Side-chain swaps in a minibinder against a DUF1934 protein

The binder covers a broad surface of β-strands and adjoining loops on its target, a DUF1934 domain-containing protein from Eubacteriales. Its 63 residues form one strand, which pairs with a target strand, and three helices. All structures and binding outcomes here are computed, not measured.

Target: MQKNATVQIKGTQKYPEGQEDQQELLTFGKFYERNGVFYVVYKEEGKNTTDLGEVTTFITIKAGAVILNRKGAVDLTQEFRKGILNNSIYTTCYGKLWLSVLPHKVESDLTVHGGRISLEYDLFVDDKLVSHNGLSVNVKEDIP

Starting binder: MKRRKQRVRFSSPSLKARLRRAKEYMKRFKKNGPESLTPEELEELLRFQAENPFFNALLNVDD

Predicted starting complex, target first:
Amino acid sequence: MQKNATVQIKGTQKYPEGQEDQQELLTFGKFYERNGVFYVVYKEEGKNTTDLGEVTTFITIKAGAVILNRKGAVDLTQEFRKGILNNSIYTTCYGKLWLSVLPHKVESDLTVHGGRISLEYDLFVDDKLVSHNGLSVNVKEDIP
Amino acid sequence: MKRRKQRVRFSSPSLKARLRRAKEYMKRFKKNGPESLTPEELEELLRFQAENPFFNALLNVDD
Repeated sequence: MQKNATVQIKGTQKYPEGQEDQQELLTFGKFYERNGVFYVVYKEEGKNTTDLGEVTTFITIKAGAVILNRKGAVDLTQEFRKGILNNSIYTTCYGKLWLSVLPHKVESDLTVHGGRISLEYDLFVDDKLVSHNGLSVNVKEDIP
Repeated sequence: MKRRKQRVRFSSPSLKARLRRAKEYMKRFKKNGPESLTPEELEELLRFQAENPFFNALLNVDD
């Protein structure tokens, strides 16, 4: 049911001034399906002197929606549906931010063996547009 | 629970510079508390973590 998986996450941000940033994470976690809903789970552990602690991330993929849940050293629940402005509170030990996302693309192509999730969305912080973001997740079940 | 080594890559010098500043702000916050940051510095630290909500570069980089 829950399978070990390799997860590749690419995030992009385009800012109003024209600067573009990109980050990629290669991580390892779990992938599974239940009743037509797919789940990707991975953990992040701090390795530097900042001692930020551990964060567990759950990505839930259903028809027309992607739900991001991050728990641990931070707390976030953020839903992505095309054309729907969705609000959240991002809580860290340094404080809270009020986020909103307005997705223009929420797509997935998944089987029980993995696949791809793609998002494009506007990110707002305290009701001000910060960036136009992209997200690409590639998931593959690990073969022993 | 098995763990393999995670890896993070960044595409631009400006993002790396923002990461270095965020690390400095975190170190000051931890050592001296929240009053050691200006409101603007604290907002930058918070913003950096929220602009990519799917993973936190500060958790995933080596010293």

Each mutant carries swaps in the binder and is compared with the template, the best design so far.

1. What does Arg4Trp/Arg18Met/Leu58Ser do? Arg4 meets target Phe28 and Asp142, Arg18 meets target Tyr15 and Asp21, and Leu58's backbone bonds to target Asn48. Result: Predicted affinity is much lower, and no reliable pose emerges. Losing the arginines' salt bridges may contribute, but no swap is isolated.

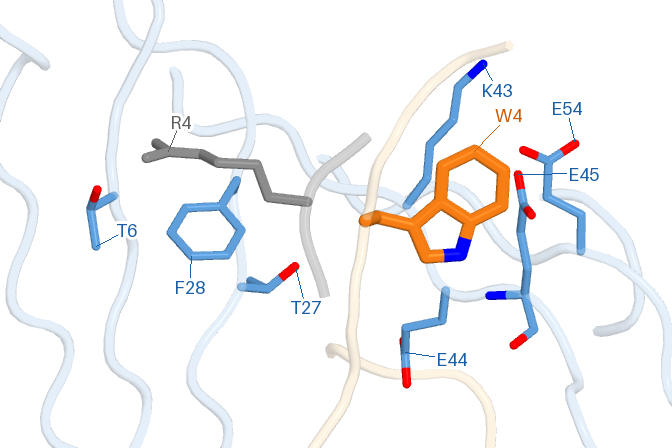
Arg4Trp, overlaid on the template's pose near target Thr27 and Phe28, with the old side chain gray, the new orange and target residues blue. Each close-up shows one of several predicted models, with close polar atoms joined by dashes; the text follows the consensus of the predictions, so the two can differ.

2. How does Arg7Met/Leu46Lys fare? Arg7 pairs backbones with target Leu26, while Leu46 rests on target Tyr94, Gly95 and Leu97. Result: Predicted affinity is about the same, so the template stays. Met7 preserves the pairing, and Lys46 keeps leucine's neighbours, probably through its hydrocarbon stem.

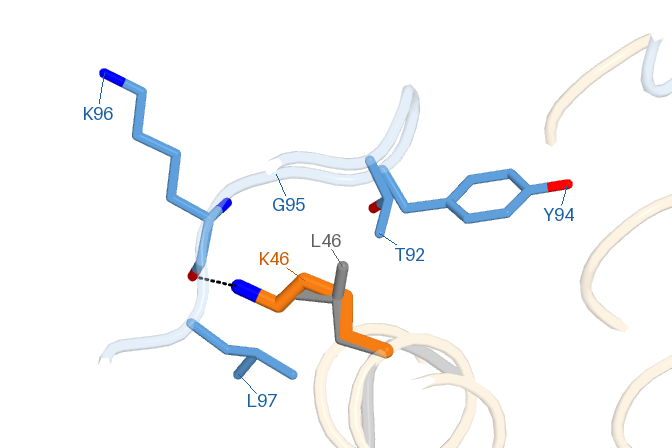
Leu46Lys beside target Tyr94, Gly95 and Leu97.

3. Arg4 lies on target Phe28 and salt-bridges Asp142; Gln6 hydrogen-bonds to target Thr27 and the Lys43 backbone. What follows from Arg4Met/Gln6Ser? Result: Predicted affinity hardly changes, and neither swap is kept. Only the contacts with target Phe28 and Thr27 survive, suggesting that the others add little.

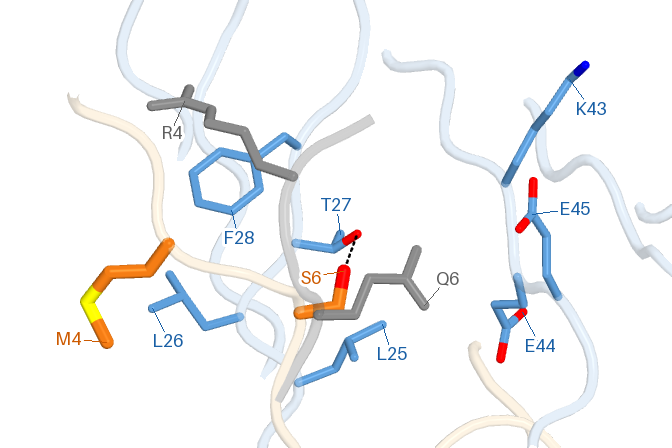
Arg4Met/Gln6Ser near target Thr27, Phe28 and Lys43.

4. What about Ser14Val/Phe54Asn/Phe55Glu? Ser14 hydrogen-bonds to target Gln19, Phe54 sits among hydrophobic target residues including Leu68 and Phe80, and Phe55 covers target Ile9 and Leu25. Result: Predicted affinity is higher, and this becomes the template. Val14 leans on target Gln19. Asn54 takes over target Ile9 and Leu25, bonding to the Ile9 backbone. Glu55 salt-bridges target Arg70 and hydrogen-bonds to Tyr90, despite the target's nearby Glu44. These polar bonds may outweigh the lost aromatic packing, though credit belongs to the set.

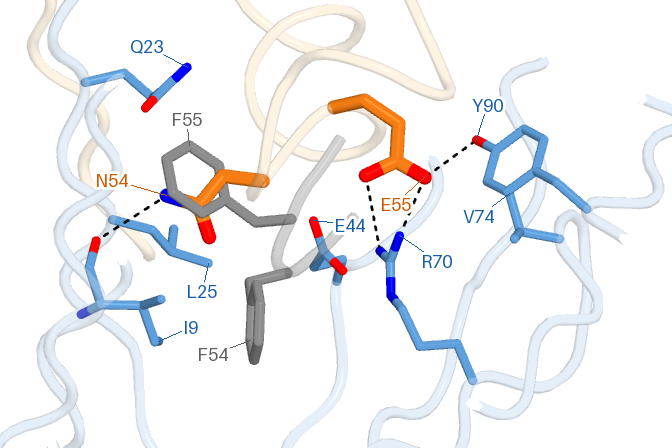
Phe54Asn/Phe55Glu near target Ile9, Arg70 and Tyr90, with the old binder overlaid on the new pose.

5. Arg3 has no lasting partner, while loop residue Pro53 nestles against target Gly11, Gln13 and Leu135. What does Arg3Leu/Pro53Leu do? Result: The mutant is dropped, with much lower predicted affinity. Leu3 reaches target Glu45, but Leu53 retains only target Leu135. Proline's compact ring may fit this strand surface better.

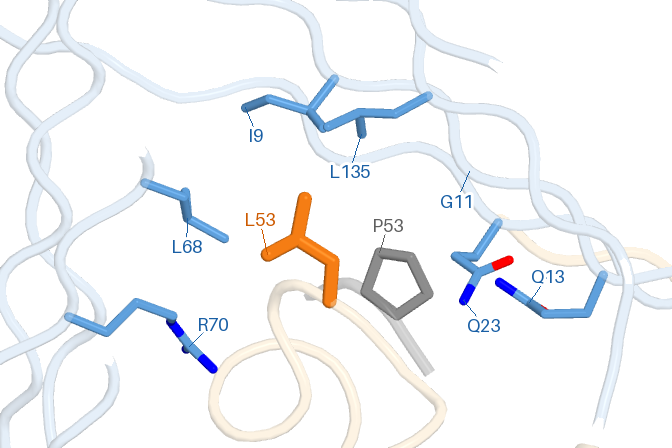
Pro53Leu beside target Gly11, Gln13 and Leu135.

6. How does Ala50Leu/Asn56Gln/Leu58Val compare? Ala50 touches target Tyr90 and Leu99, Asn56 bonds to the target backbone at Glu44 and Gly53, and Leu58 touches target Gln23. Result: Predicted affinity is far lower. The binder shifts, Gln56 merely grazes target Asn48, and Val58 loses steady contact. Extra bulk at 50 or length at 56 may displace the third helix.

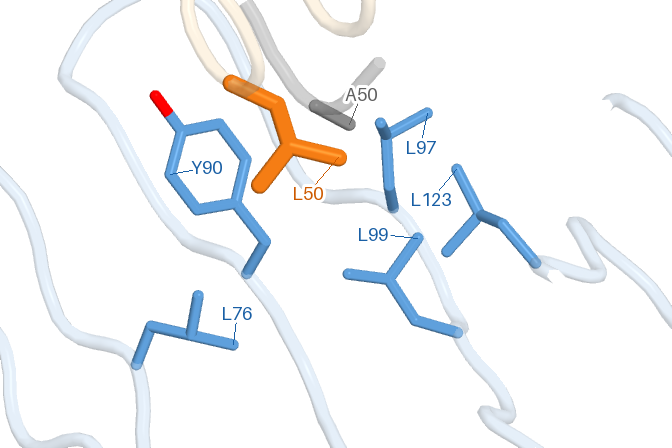
Ala50Leu near target Tyr90 and Leu99.

7. Val14 rests on target Gln19, Lys30 salt-bridges target Asp51, and Asn60 bonds to target Glu45 and Lys47. What comes of Val14Tyr/Lys30Arg/Asn60Glu? Result: Much lower predicted affinity leaves the template in place. Tyr14 additionally reaches target Tyr15, but Arg30 trades the salt bridge for target Thr49, and Glu60 approaches target Asp51. Repulsion replacing attraction is a plausible cause.

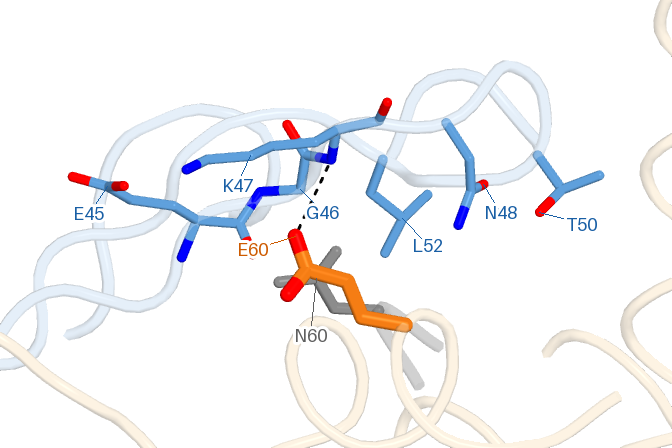
Asn60Glu beside target Glu45, Lys47 and Thr50.

8. What happens with Gln49Leu/Pro53Ala/Glu55Phe? Gln49 contacts target Tyr90 and Tyr94, Pro53 target Gly11, Gln13 and Leu135, and Glu55 target Arg70 and Tyr90. Result: Predicted affinity is roughly level, and the template stays. Leu49 adds target Leu52, Ala53 moves to target Arg70 and Tyr90, and Phe55 spreads over target Ile9, Gly11 and Leu135. New hydrophobic packing may offset the lost salt bridge.

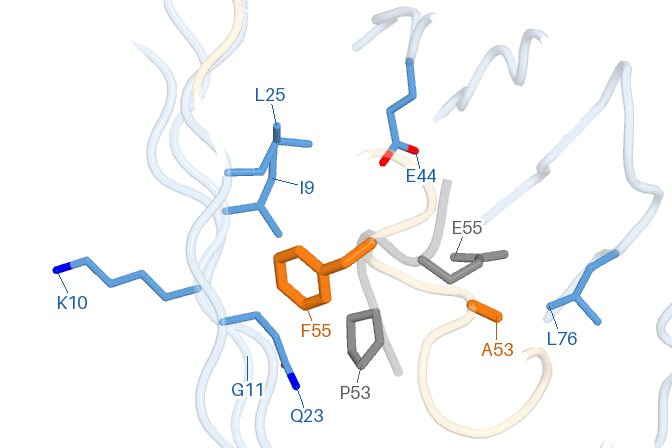
Pro53Ala/Glu55Phe near target Ile9, Gly11 and Leu25.

9. Gln6 lies against target Leu25 and Thr27, Leu15 against target Asp21, and Asn54 bonds to the target's Ile9 backbone. What does Gln6Met/Leu15Met/Asn54Asp do? Result: Predicted affinity is much lower. Met6 loses target Thr27, Asp54 turns to target Arg70, and strand pairing with target Glu24 and Leu26 disappears. Aspartate lacks asparagine's hydrogen-bond donor, which may explain part of the loss.

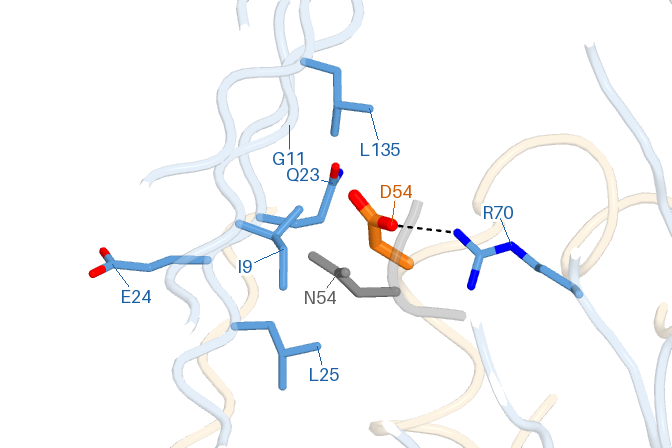
Asn54Asp near target Ile9, Leu25 and Arg70.

10. What does Asn56Ala do alone? Asn56 bonds to the target backbone at Glu44 and Gly53 and sits against target Leu52 and Val55. Result: This swap gives far lower predicted affinity. Ala56 keeps target Glu44 and Val55 but loses Gly53 and Leu52, so a methyl group seems too small here.

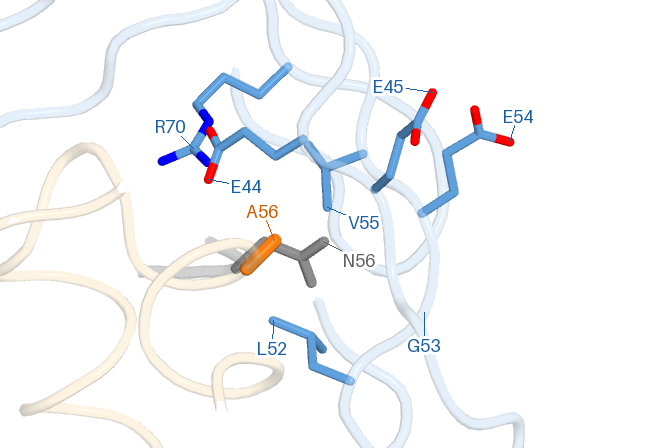
Asn56Ala among target Glu44, Leu52, Gly53 and Val55.

11. Val8 grazes target Glu24 and Leu25, Val14 touches target Gln19, and Phe29 lies on target Cys93 and Tyr94. How does Val8Ser/Val14Ala/Phe29Met fare? Result: Predicted affinity is much lower, and the binder cannot be placed reliably. Serine may weaken the strand, or methionine the packing, but no contacts are available to decide.

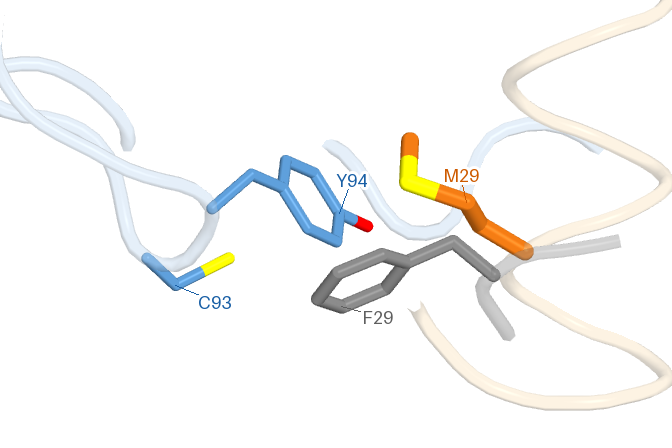
Phe29Met beside target Cys93 and Tyr94.

12. What about Asn54Trp, where asparagine touches target Leu25 and bonds to the target's Ile9 backbone? Result: The template stays, as predicted affinity is far lower. Trp54 covers target Ile9, Gly11, Gln23 and Leu135 without that bond, and binder Pro53 loses target Leu135. The large ring probably crowds its neighbour.

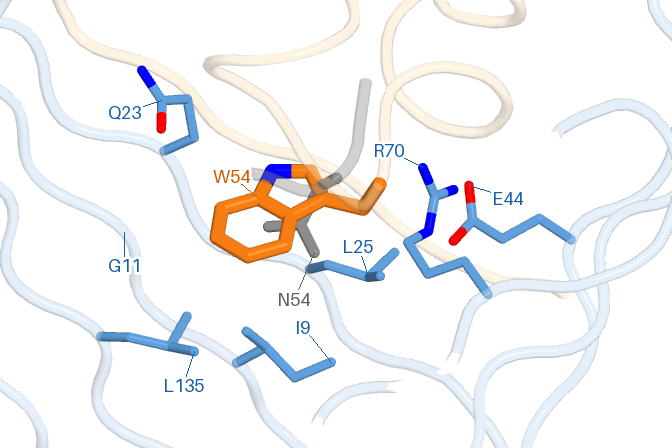
Asn54Trp near target Ile9, Gly11 and Leu135.

13. Phe10, in the binder's strand, leans on target Gln23. What does Phe10Ile change? Result: Predicted affinity is higher, making this the template. Ile10 only brushes target Gln22 and Gln23, so contacts do not explain the gain. A β-branched side chain may simply steady the strand.

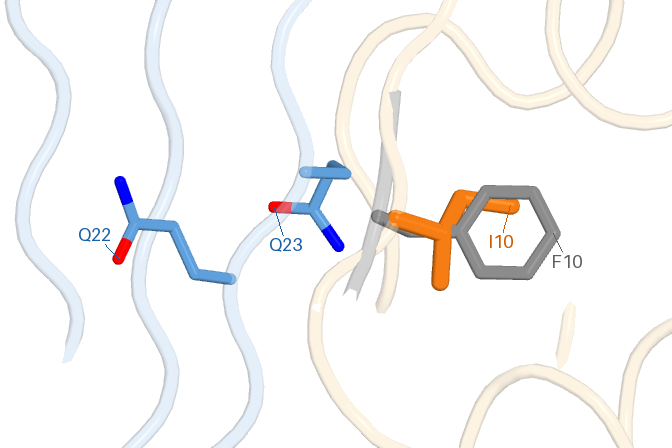
Phe10Ile beside target Gln22 and Gln23.

14. How does Asn56Ala fare on this template, where Asn56 still contacts target Glu44, Leu52, Gly53 and Val55? Result: Predicted affinity is lower, and the swap is dropped. Ala56 keeps the packing this time but cannot bond to target Gly53, and binder Asn60 loses its bond to target Lys47. Alanine apparently offers nothing in exchange.

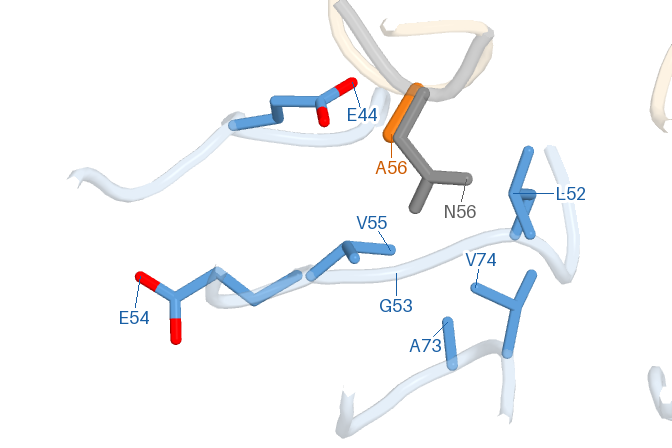
Asn56Ala near target Leu52, Gly53 and Val74.

15. What follows from Arg9Pro/Ser12Tyr/Leu46Glu? Arg9 pairs with target Glu24 through backbone and charge, Ser12 bonds to target Gln19 and Asp21, and Leu46 rests on target Tyr94 and Leu97. Result: Predicted affinity is much lower, with no dependable pose. Proline lacks the amide hydrogen used in strand pairing, a likely cause, though tyrosine's bulk or glutamate's charge could contribute.

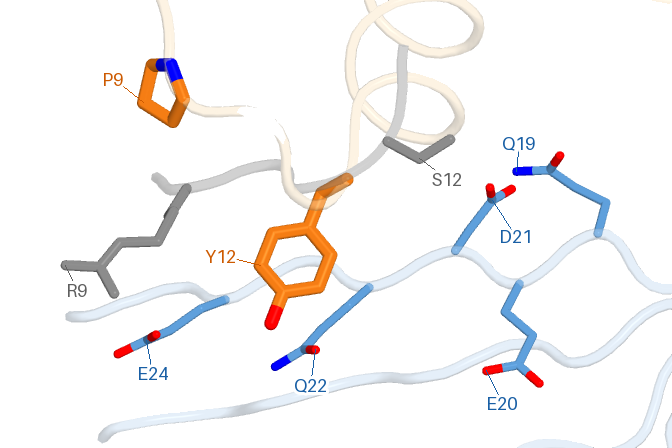
Arg9Pro/Ser12Tyr overlaid on the template's pose near target Gln19, Asp21 and Glu24.

16. Asn56 bonds to target Gly53 amid Glu44, Leu52 and Val55, while Val61 scarcely reaches target Lys47. What does Asn56Ile/Val61Ala do? Result: Predicted affinity is higher, and both swaps are kept. Ile56 gives up the Gly53 bond but retains the other contacts and adds target Val74; Ala61 stays peripheral. Fuller hydrophobic packing probably supplies what alanine at 56 could not, although the swaps are not separated.

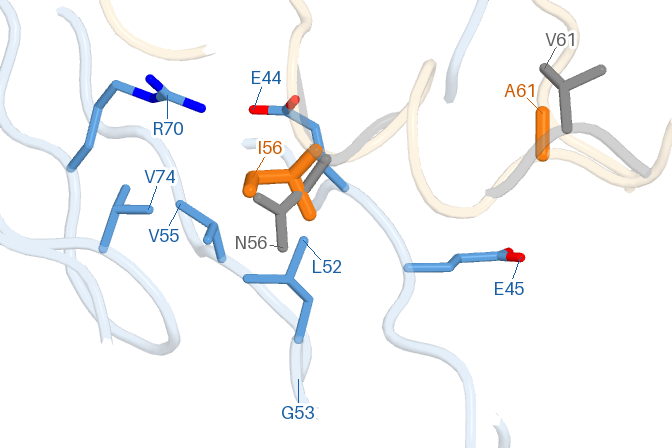
Asn56Ile/Val61Ala with target Leu52, Val55 and Val74.

The best design carries Phe10Ile/Ser14Val/Phe54Asn/Phe55Glu/Asn56Ile/Val61Ala. Its interface is modelled with confidence, and its predicted affinity is much higher than the starting binder's.

Final binder: MKRRKQRVRISSPVLKARLRRAKEYMKRFKKNGPESLTPEELEELLRFQAENPNEIALLNADD

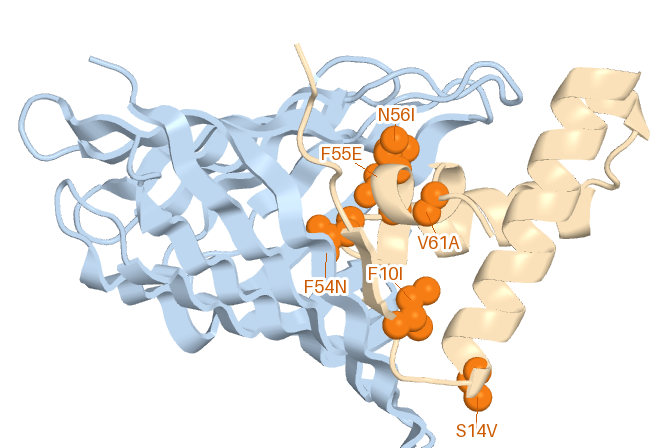
The final complex, with the target pale blue, the binder pale orange and changed side chains as orange spheres.

The predictions favor a binder strand whose backbone at 7, 9 and 11 pairs with target Leu26, Glu24 and Gln22, with isoleucine over phenylalanine at 10. Nonpolar side chains at binder 26, 29, 45 and 46 surround target Tyr94, although lysine appears tolerated at 46, and Lys30 complements target Asp51.

Around the start of the third helix, they favor a compact residue at 53, asparagine at 54 for the target's Ile9 backbone, and isoleucine at 56 among target Leu52, Val55 and Val74. Glutamate at 55 suits target Arg70 and Tyr90, though phenylalanine does about as well alongside other swaps.

They disfavor tryptophan at 54 and alanine at 56. Less certainly, because the swaps came in groups, they also disfavor proline in the strand, leucine at 50 or 53, and acidic side chains at 54 or 60.